Fitting a nanobody to a BadM/Rrf2 family regulator

The chemical problem at this site is that aromatic and aliphatic side chains lie among acids, amides and lysines. A binder must cover the greasy surfaces while giving any polar group it buries a partner to replace water. The target is a BadM/Rrf2 family transcriptional regulator from Thermoactinomycetaceae, possibly a single domain of it, and the binder is a nanobody.

Target sequence: MNSDFSLAVHSLLLLAHHSEQMITSDVIAASACVHPVRARKILSLLCKNHYICSKEGAGGGFFLAKHATDIWLDELYQLISTGSLKPKCPKRNDDCLIGSNIEHVLEGIFSEAEKQVVKFLNGYNIADVLKLIKQEQN

Starting nanobody: QVQLVESGGGLVQPGGSLRLSCVASGFTVSDYNMNWFRQAPGKEREFVAGVEIIRGTTYYADSVKGRFTVSRDDAKNTVYLQMNSLKPEDTGVYYCKRNETRYEPELWGQGTQVTVSS

Predicted starting complex, target first:
């Protein structure tokens, strides 16, 4: 699974959990144990796609632009991770049965696998994931 | 056409047991997060128990934990709620729910009445 996807979900969960507060990129980076530059990259992508809003200046930070119940994991996967399951295809060799066909065959196999991942993920929104996390503490 | 049909409700004495069934048509239950809710007269529906796609994890409302067991039979496309040590407070209409997905709304059954009374 793409680590950018995990960081995006982590960021959205923090914002959903602290829905009455603005959360800074430094707090998100510390919580996710990632470099602040990486956290800011993901937060910028989420802002561009209207999942979160930012406020500049002292006392600023990030907050959700949508209800947690409206942010779905398959949508986030398609934004961030589409094609991450697909193998990097080697250079084609037209003189070889295997070398001339393997790229097409593997692309077909992993395309079907990715469809199953997306189908599974469309059953979970950010509120669902937060509920599961809270259940683990008990 | 998709639907959920609950059965197995009835009148039972305190301390008794019932097993509810929720038979699904038009979709595969193991592809969805499935829940049981109940509604007492004059009250809102409240969560009772659920089973997740992920790891088959089950979870329960505090009021039923240790007394109720949710399970899923994929061959019969059915979700069960085993209710033991029933109390008058468990009285209500029990509903099976298929949780919403990004593309599909939540789906409810018609409900089955459970009455716990002496």

Residues are numbered sequentially along each chain, not by an antibody scheme. All structures and outcomes here come from computed models of the interface, and none from experiment.

At the start, the binder's CDR1 meets target K119 and Y124, its CDR2 lies against target F120, Y124 and L132, and its CDR3 reaches target W72, D74, E75, Q78, N122 and G123. Substitutions always refer to the binder, and each variant is built on the best design so far and compared with it.

1. E52F/Y59T, both in CDR2, scores above the starting design. Binder E52 hydrogen-bonds to target Y124 and rests on L132, whereas F52 gives up that bond and packs against Y124, D128, K131 and L132. The smaller T59 settles onto target K131 and Q135, which Y59 only grazes, and binder I54 and T57 gain contact with target L132. A ring plausibly suits this partly greasy patch better than a carboxylate near target D128, though the gain belongs to the pair. Both substitutions are carried forward.

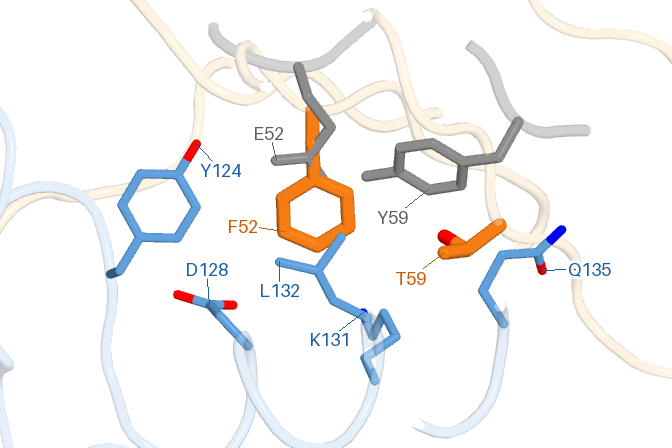
E52F/Y59T beside target Y124, D128, K131, L132 and Q135, with old side chains in gray, new ones in orange and target residues in blue. Here and below, any dashes link polar atoms that lie close in one sampled model; the text goes by what most predictions agree on, which may be fewer bonds.

2. With E100M/R102K in CDR3, the variant scores far below the best design so far, and no reliable binding pose emerges. Binder E100 had rested on target W72. Binder R102 had packed on W72, formed salt bridges with target D74 and E75, and shared a backbone hydrogen bond with N122. Lysine keeps the charge but lacks the broad, flat guanidinium group that can span two acids. That may be the trouble, although M100 could also contribute.

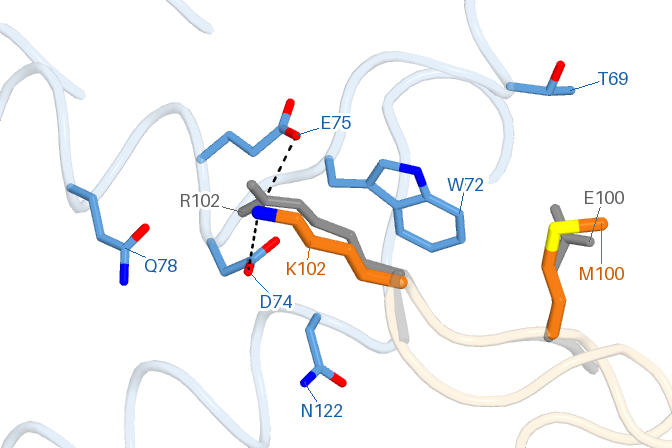
E100M/R102K near target W72, D74, E75, Q78 and N122.

3. The CDR2 pair I53T/T58D scores above the best design so far. Binder T53 keeps isoleucine's packing on target F120 and adds hydrogen bonds to Y124, one involving backbone. Threonine seems suited to this boundary, offering a methyl group for packing and a hydroxyl for bonding. Binder D58 only brushes target Q135, where T58 had a backbone hydrogen bond. Binder F47, in the framework, replaces F52 against target K131, and binder R102 picks up a hydrogen bond to target Q78. Both substitutions are kept, their separate effects unknown.

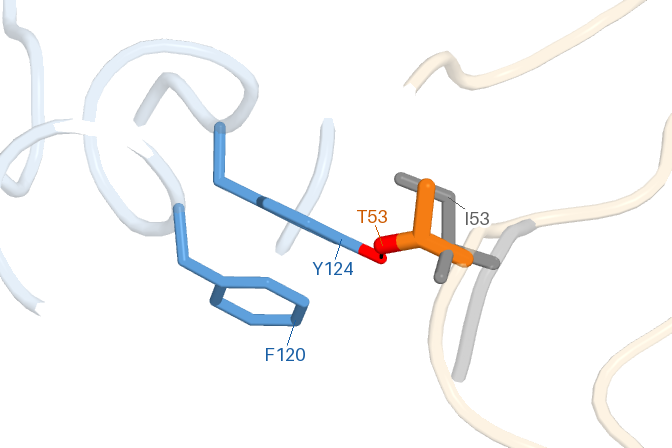
I53T beside target F120 and Y124.

4. N33V/F52I, spanning CDR1 and CDR2, scores far below the best design so far and leaves the model unable to place the binder with confidence. Binder N33 had hydrogen-bonded to target Y124 and the backbone of G123, which a valine side chain cannot do. Isoleucine is hydrophobic but lacks the flat face that F52 had laid against target Y124, D128 and L132. Both changes disturb the surroundings of Y124, and either could be responsible.

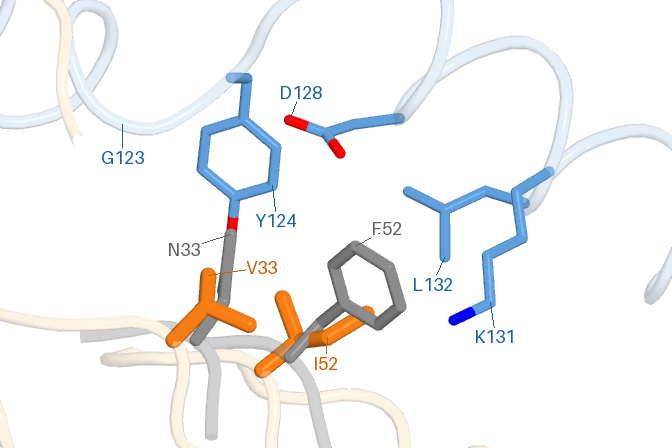
N33V/F52I with target G123, Y124, D128, K131 and L132.

5. N33Q in CDR1 and Y103F in CDR3 together score far below the best design so far, with no dependable pose. Glutamine keeps the amide of binder N33 but extends it by one carbon, perhaps overshooting target G123 and Y124. Phenylalanine keeps the ring that Y103 had set against target N122 but drops the hydroxyl that bonded to D74. Substitutions that look conservative can still upset an interface.

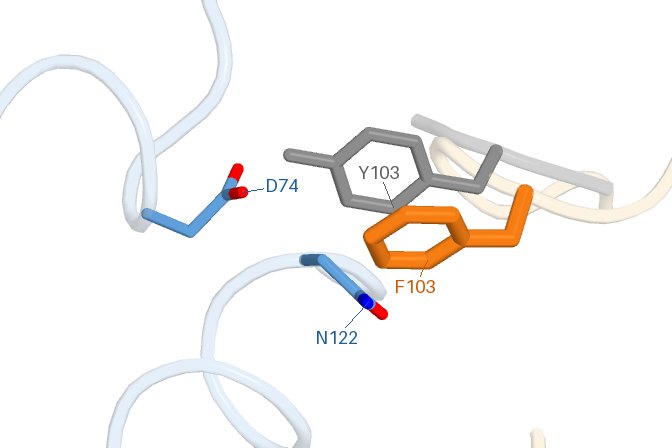
Y103F near target D74 and N122, with the variant laid onto the earlier design's pose.

6. N33H/T57S, in CDR1 and CDR2, scores above the best design so far. Binder H33 retains the hydrogen bond to the backbone of target G123 and packs on both G123 and Y124, though the bond to Y124 goes. A compact ring that also hydrogen-bonds may fit here better than valine or the flexible glutamine. Binder S57 loosens threonine's contact with target L132, while binder F52 regains target K131. Binder Y103 loses its bond to target D74, so that bond appears dispensable and is a doubtful explanation for variant 5. The pair is carried forward.

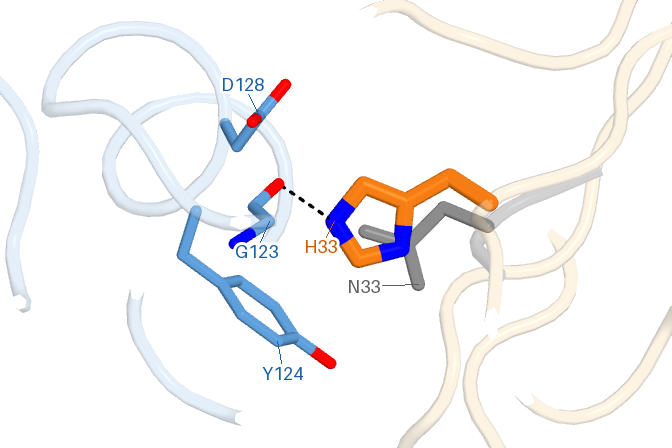
N33H next to target G123, Y124 and D128.

7. G56D/N99D, in CDR2 and CDR3, scores about level with the best design so far. Binder G56 barely reaches target Q135, and D56 finds no steady partner. Binder N99 skims target D128, and D99 puts a like charge near that acid at no evident net cost. Both positions seem peripheral, and neither substitution is kept.

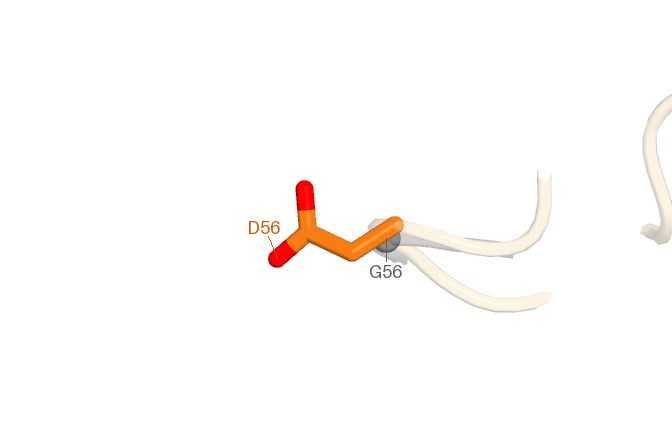
G56D, with no target residue close enough to be drawn.

8. The CDR3 variant T101L/Y103M scores far below the best design so far and has no trustworthy pose. Binder T101 had packed on target N122 and G123, and binder Y103 on N122. Leucine may be too bulky so close to the target's main chain, while methionine replaces a rigid ring with a flexible chain. With no pose to inspect, these remain conjectures.

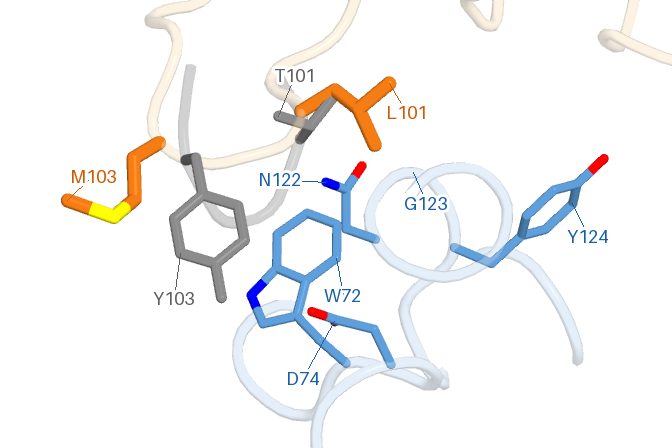
T101L/Y103M near target W72, D74, N122, G123 and Y124, with the variant laid onto the earlier design's pose.

9. For E100I/Y103K, also in CDR3, the score falls far below the best design so far. Binder I100 hardly touches target W72, on which E100 packs. Binder K103 likewise slips from target N122, and binder T101 loses that contact too. A more hydrophobic side chain does not guarantee better packing on tryptophan, and the loop seems to sit less snugly as a whole.

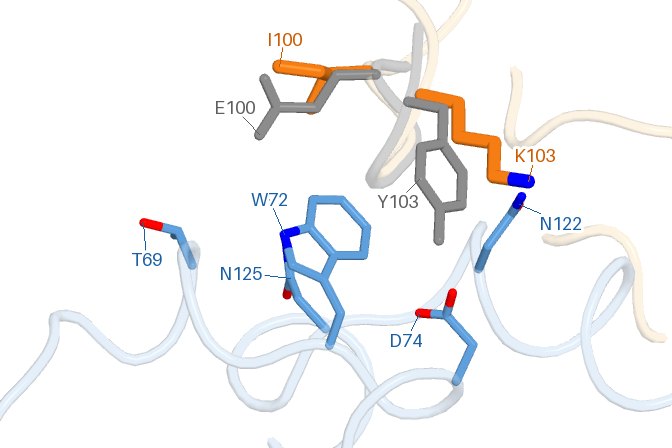
E100I/Y103K with target T69, W72, D74, N122 and N125.

10. I54P/G56R in CDR2 scores far below the best design so far. Binder I54 packs on target F120 and L132 and makes a backbone hydrogen bond to Y124, but P54 merely packs on Y124. Proline has no backbone NH and restricts the loop, which may explain why binder H33, F52 and T53 also lose packing, on target G123, Y124 and F120 respectively. Binder R56 finds no lasting partner. A new salt bridge from binder R55 to target E136, and packing of binder R102 on target N122, do not compensate.

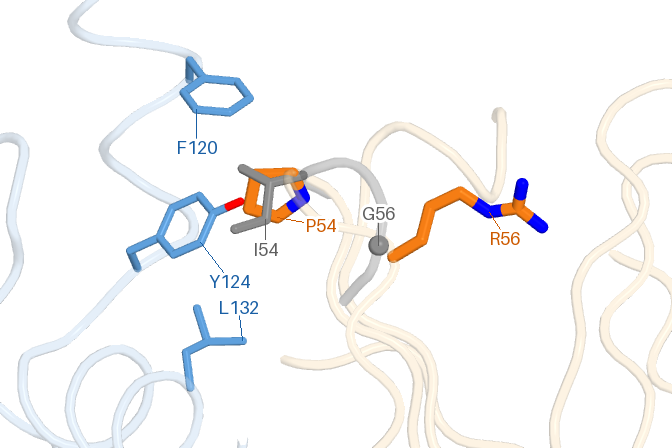
I54P/G56R with target F120, Y124 and L132.

11. Combining I54F in CDR2 with Y103N in CDR3 gives a score below the best design so far. Binder F54 keeps the backbone hydrogen bond to target Y124 but loses the packing on F120 and L132, suggesting that isoleucine's shape matters as well as its greasiness. The short N103 barely reaches target N122, where tyrosine packs, and binder R102 loses its salt bridge to target E75.

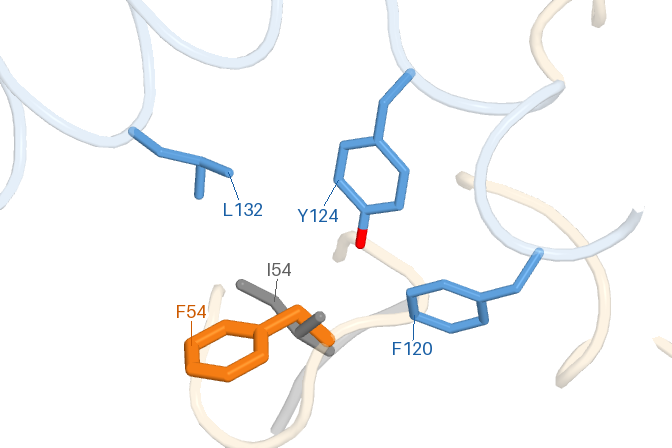
I54F beside target F120, Y124 and L132.

12. E100G/T101G in CDR3 scores below the best design so far. Without these side chains, the binder's packing on target W72, N122 and G123 fades to glancing contact at both positions. Binder H33 also loses packing on target G123, and binder T53 on F120. Adjacent glycines probably make the loop more mobile as well as leaving space unfilled.

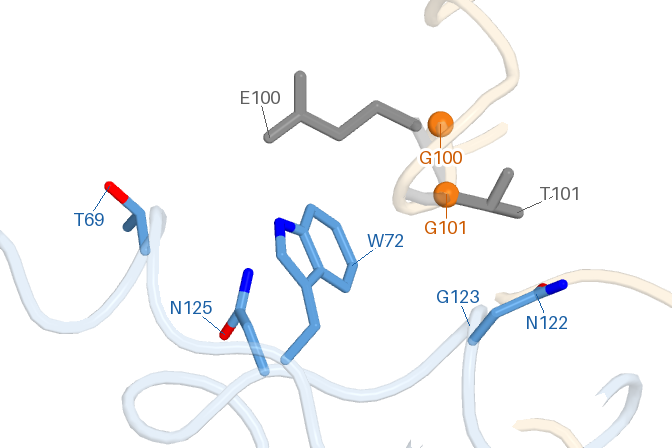
E100G/T101G near target T69, W72, N122, G123 and N125.

13. With E100D/Y103D in CDR3, the score drops below the best design so far. Binder D100 still packs on target W72. Binder D103 trades tyrosine's packing on target N122 for a hydrogen bond, and binder T101 gains one to the same residue. However, binder R102 loses its salt bridge to target E75. Extra negative charge near the target's acids may be unfavorable, and added hydrogen bonds need not improve a design.

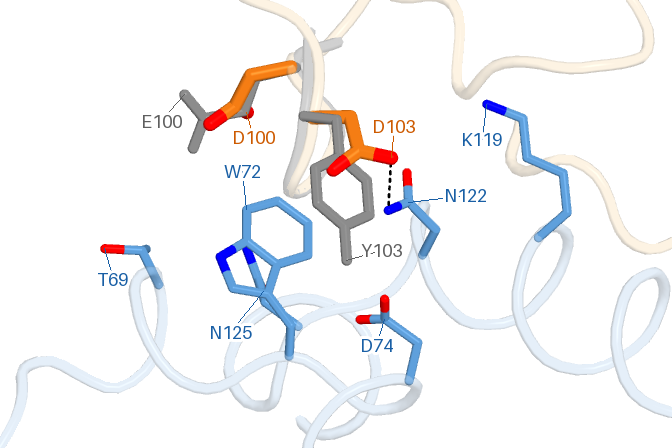
E100D/Y103D with target W72, D74, K119 and N122.

14. D58T/T59Y restores two starting residues in CDR2 and scores far below the best design so far, without a credible pose. Binder D58 had by now formed a backbone hydrogen bond to target Q135, and binder T59 had packed on target K131 and Q135. Tyrosine may be too large for the interface as it now sits. Yet the starting design accommodates both residues, so the contacts do not fully explain the size of the drop.

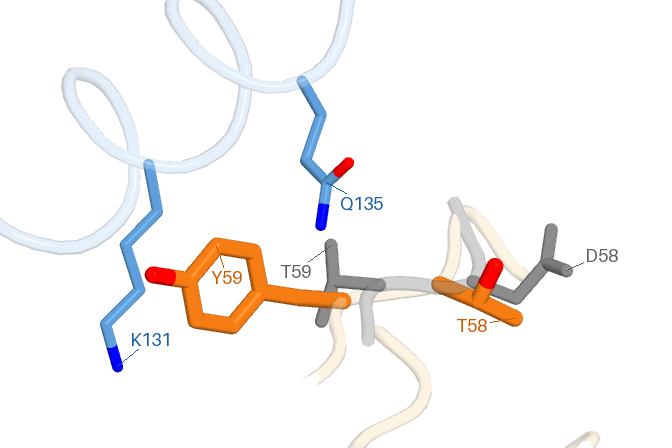
D58T/T59Y beside target K131 and Q135.

15. F52G/Y103V, in CDR2 and CDR3, scores far below the best design so far, and the binder's placement becomes uncertain. Glycine removes the ring with which binder F52 had covered target Y124, D128, K131 and L132. Valine has much less reach than Y103 had toward target N122. Losing aromatic surface in two loops is a likely cause, but the effects cannot be separated.

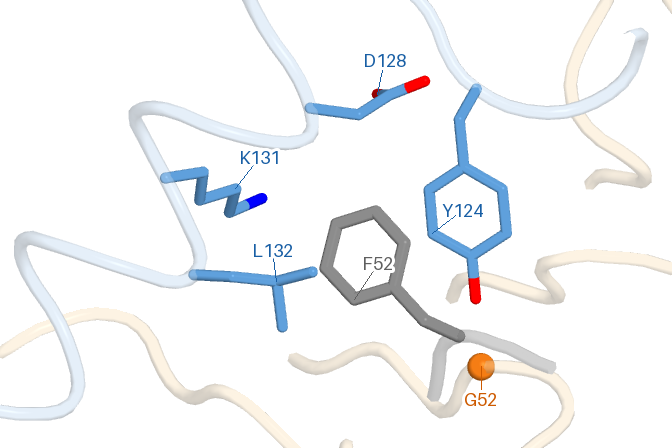
F52G near target Y124, D128, K131 and L132, with the variant laid onto the earlier design's pose.

16. T53V/R102L, in CDR2 and CDR3, scores far below the best design so far and yields no convincing pose. Valine matches the shape of binder T53 but lacks a hydroxyl for target Y124. Leucine cannot reproduce the salt bridges from binder R102 to target D74 and E75, or its hydrogen bond to Q78. Since the similarly nonpolar I53 allowed a pose earlier, losing arginine is the likelier cause.

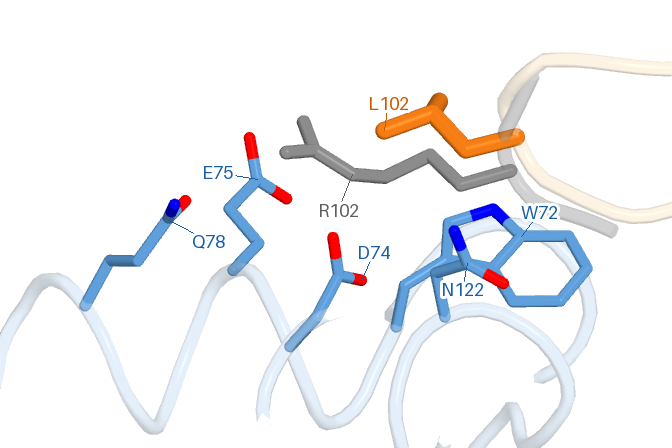
R102L near target W72, D74, E75, Q78 and N122, with the variant laid onto the earlier design's pose.

The best design overall is variant 6, which carries N33H/E52F/I53T/T57S/T58D/Y59T. It scores far above the start, and its predicted interface is moderately confident.

Final nanobody: QVQLVESGGGLVQPGGSLRLSCVASGFTVSDYHMNWFRQAPGKEREFVAGVFTIRGSDTYADSVKGRFTVSRDDAKNTVYLQMNSLKPEDTGVYYCKRNETRYEPELWGQGTQVTVSS

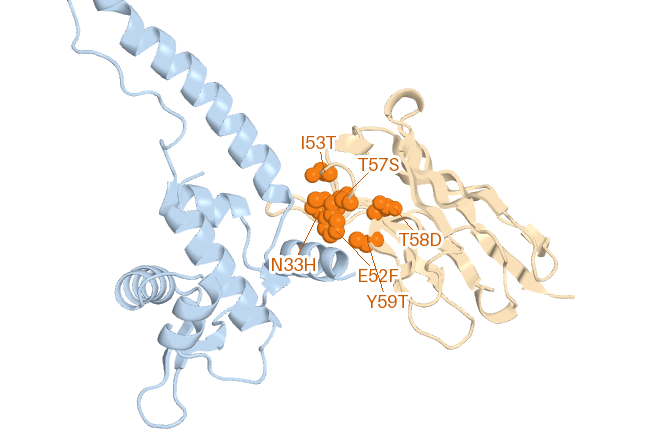
The final complex, with the target in pale blue, the binder in pale orange and side chains that differ from the start as orange spheres.

Because substitutions come in pairs, preferences at single positions are inferences. Around target Y124, the predictions favor close packing with well-placed hydrogen bonds. On the binder, this means a compact polar ring at 33 against target G123, phenylalanine at 52 across Y124 and L132, threonine at 53 beside F120, and isoleucine at 54 between F120 and L132. A small threonine at binder 59 and the framework F47 cover target K131, while binder D58 meets target Q135 through a backbone hydrogen bond.

In CDR3, the predictions favor arginine at 102, packed on target W72 and paired with D74 and E75. Its neighbors do best as they began, with glutamate at 100 on target W72, and threonine at 101 and tyrosine at 103 on target N122. The models argue against replacing that arginine or tyrosine, stripping positions 52, 100 or 101 to glycine, putting proline or phenylalanine at 54, and exchanging a well-placed polar side chain for a merely greasy one.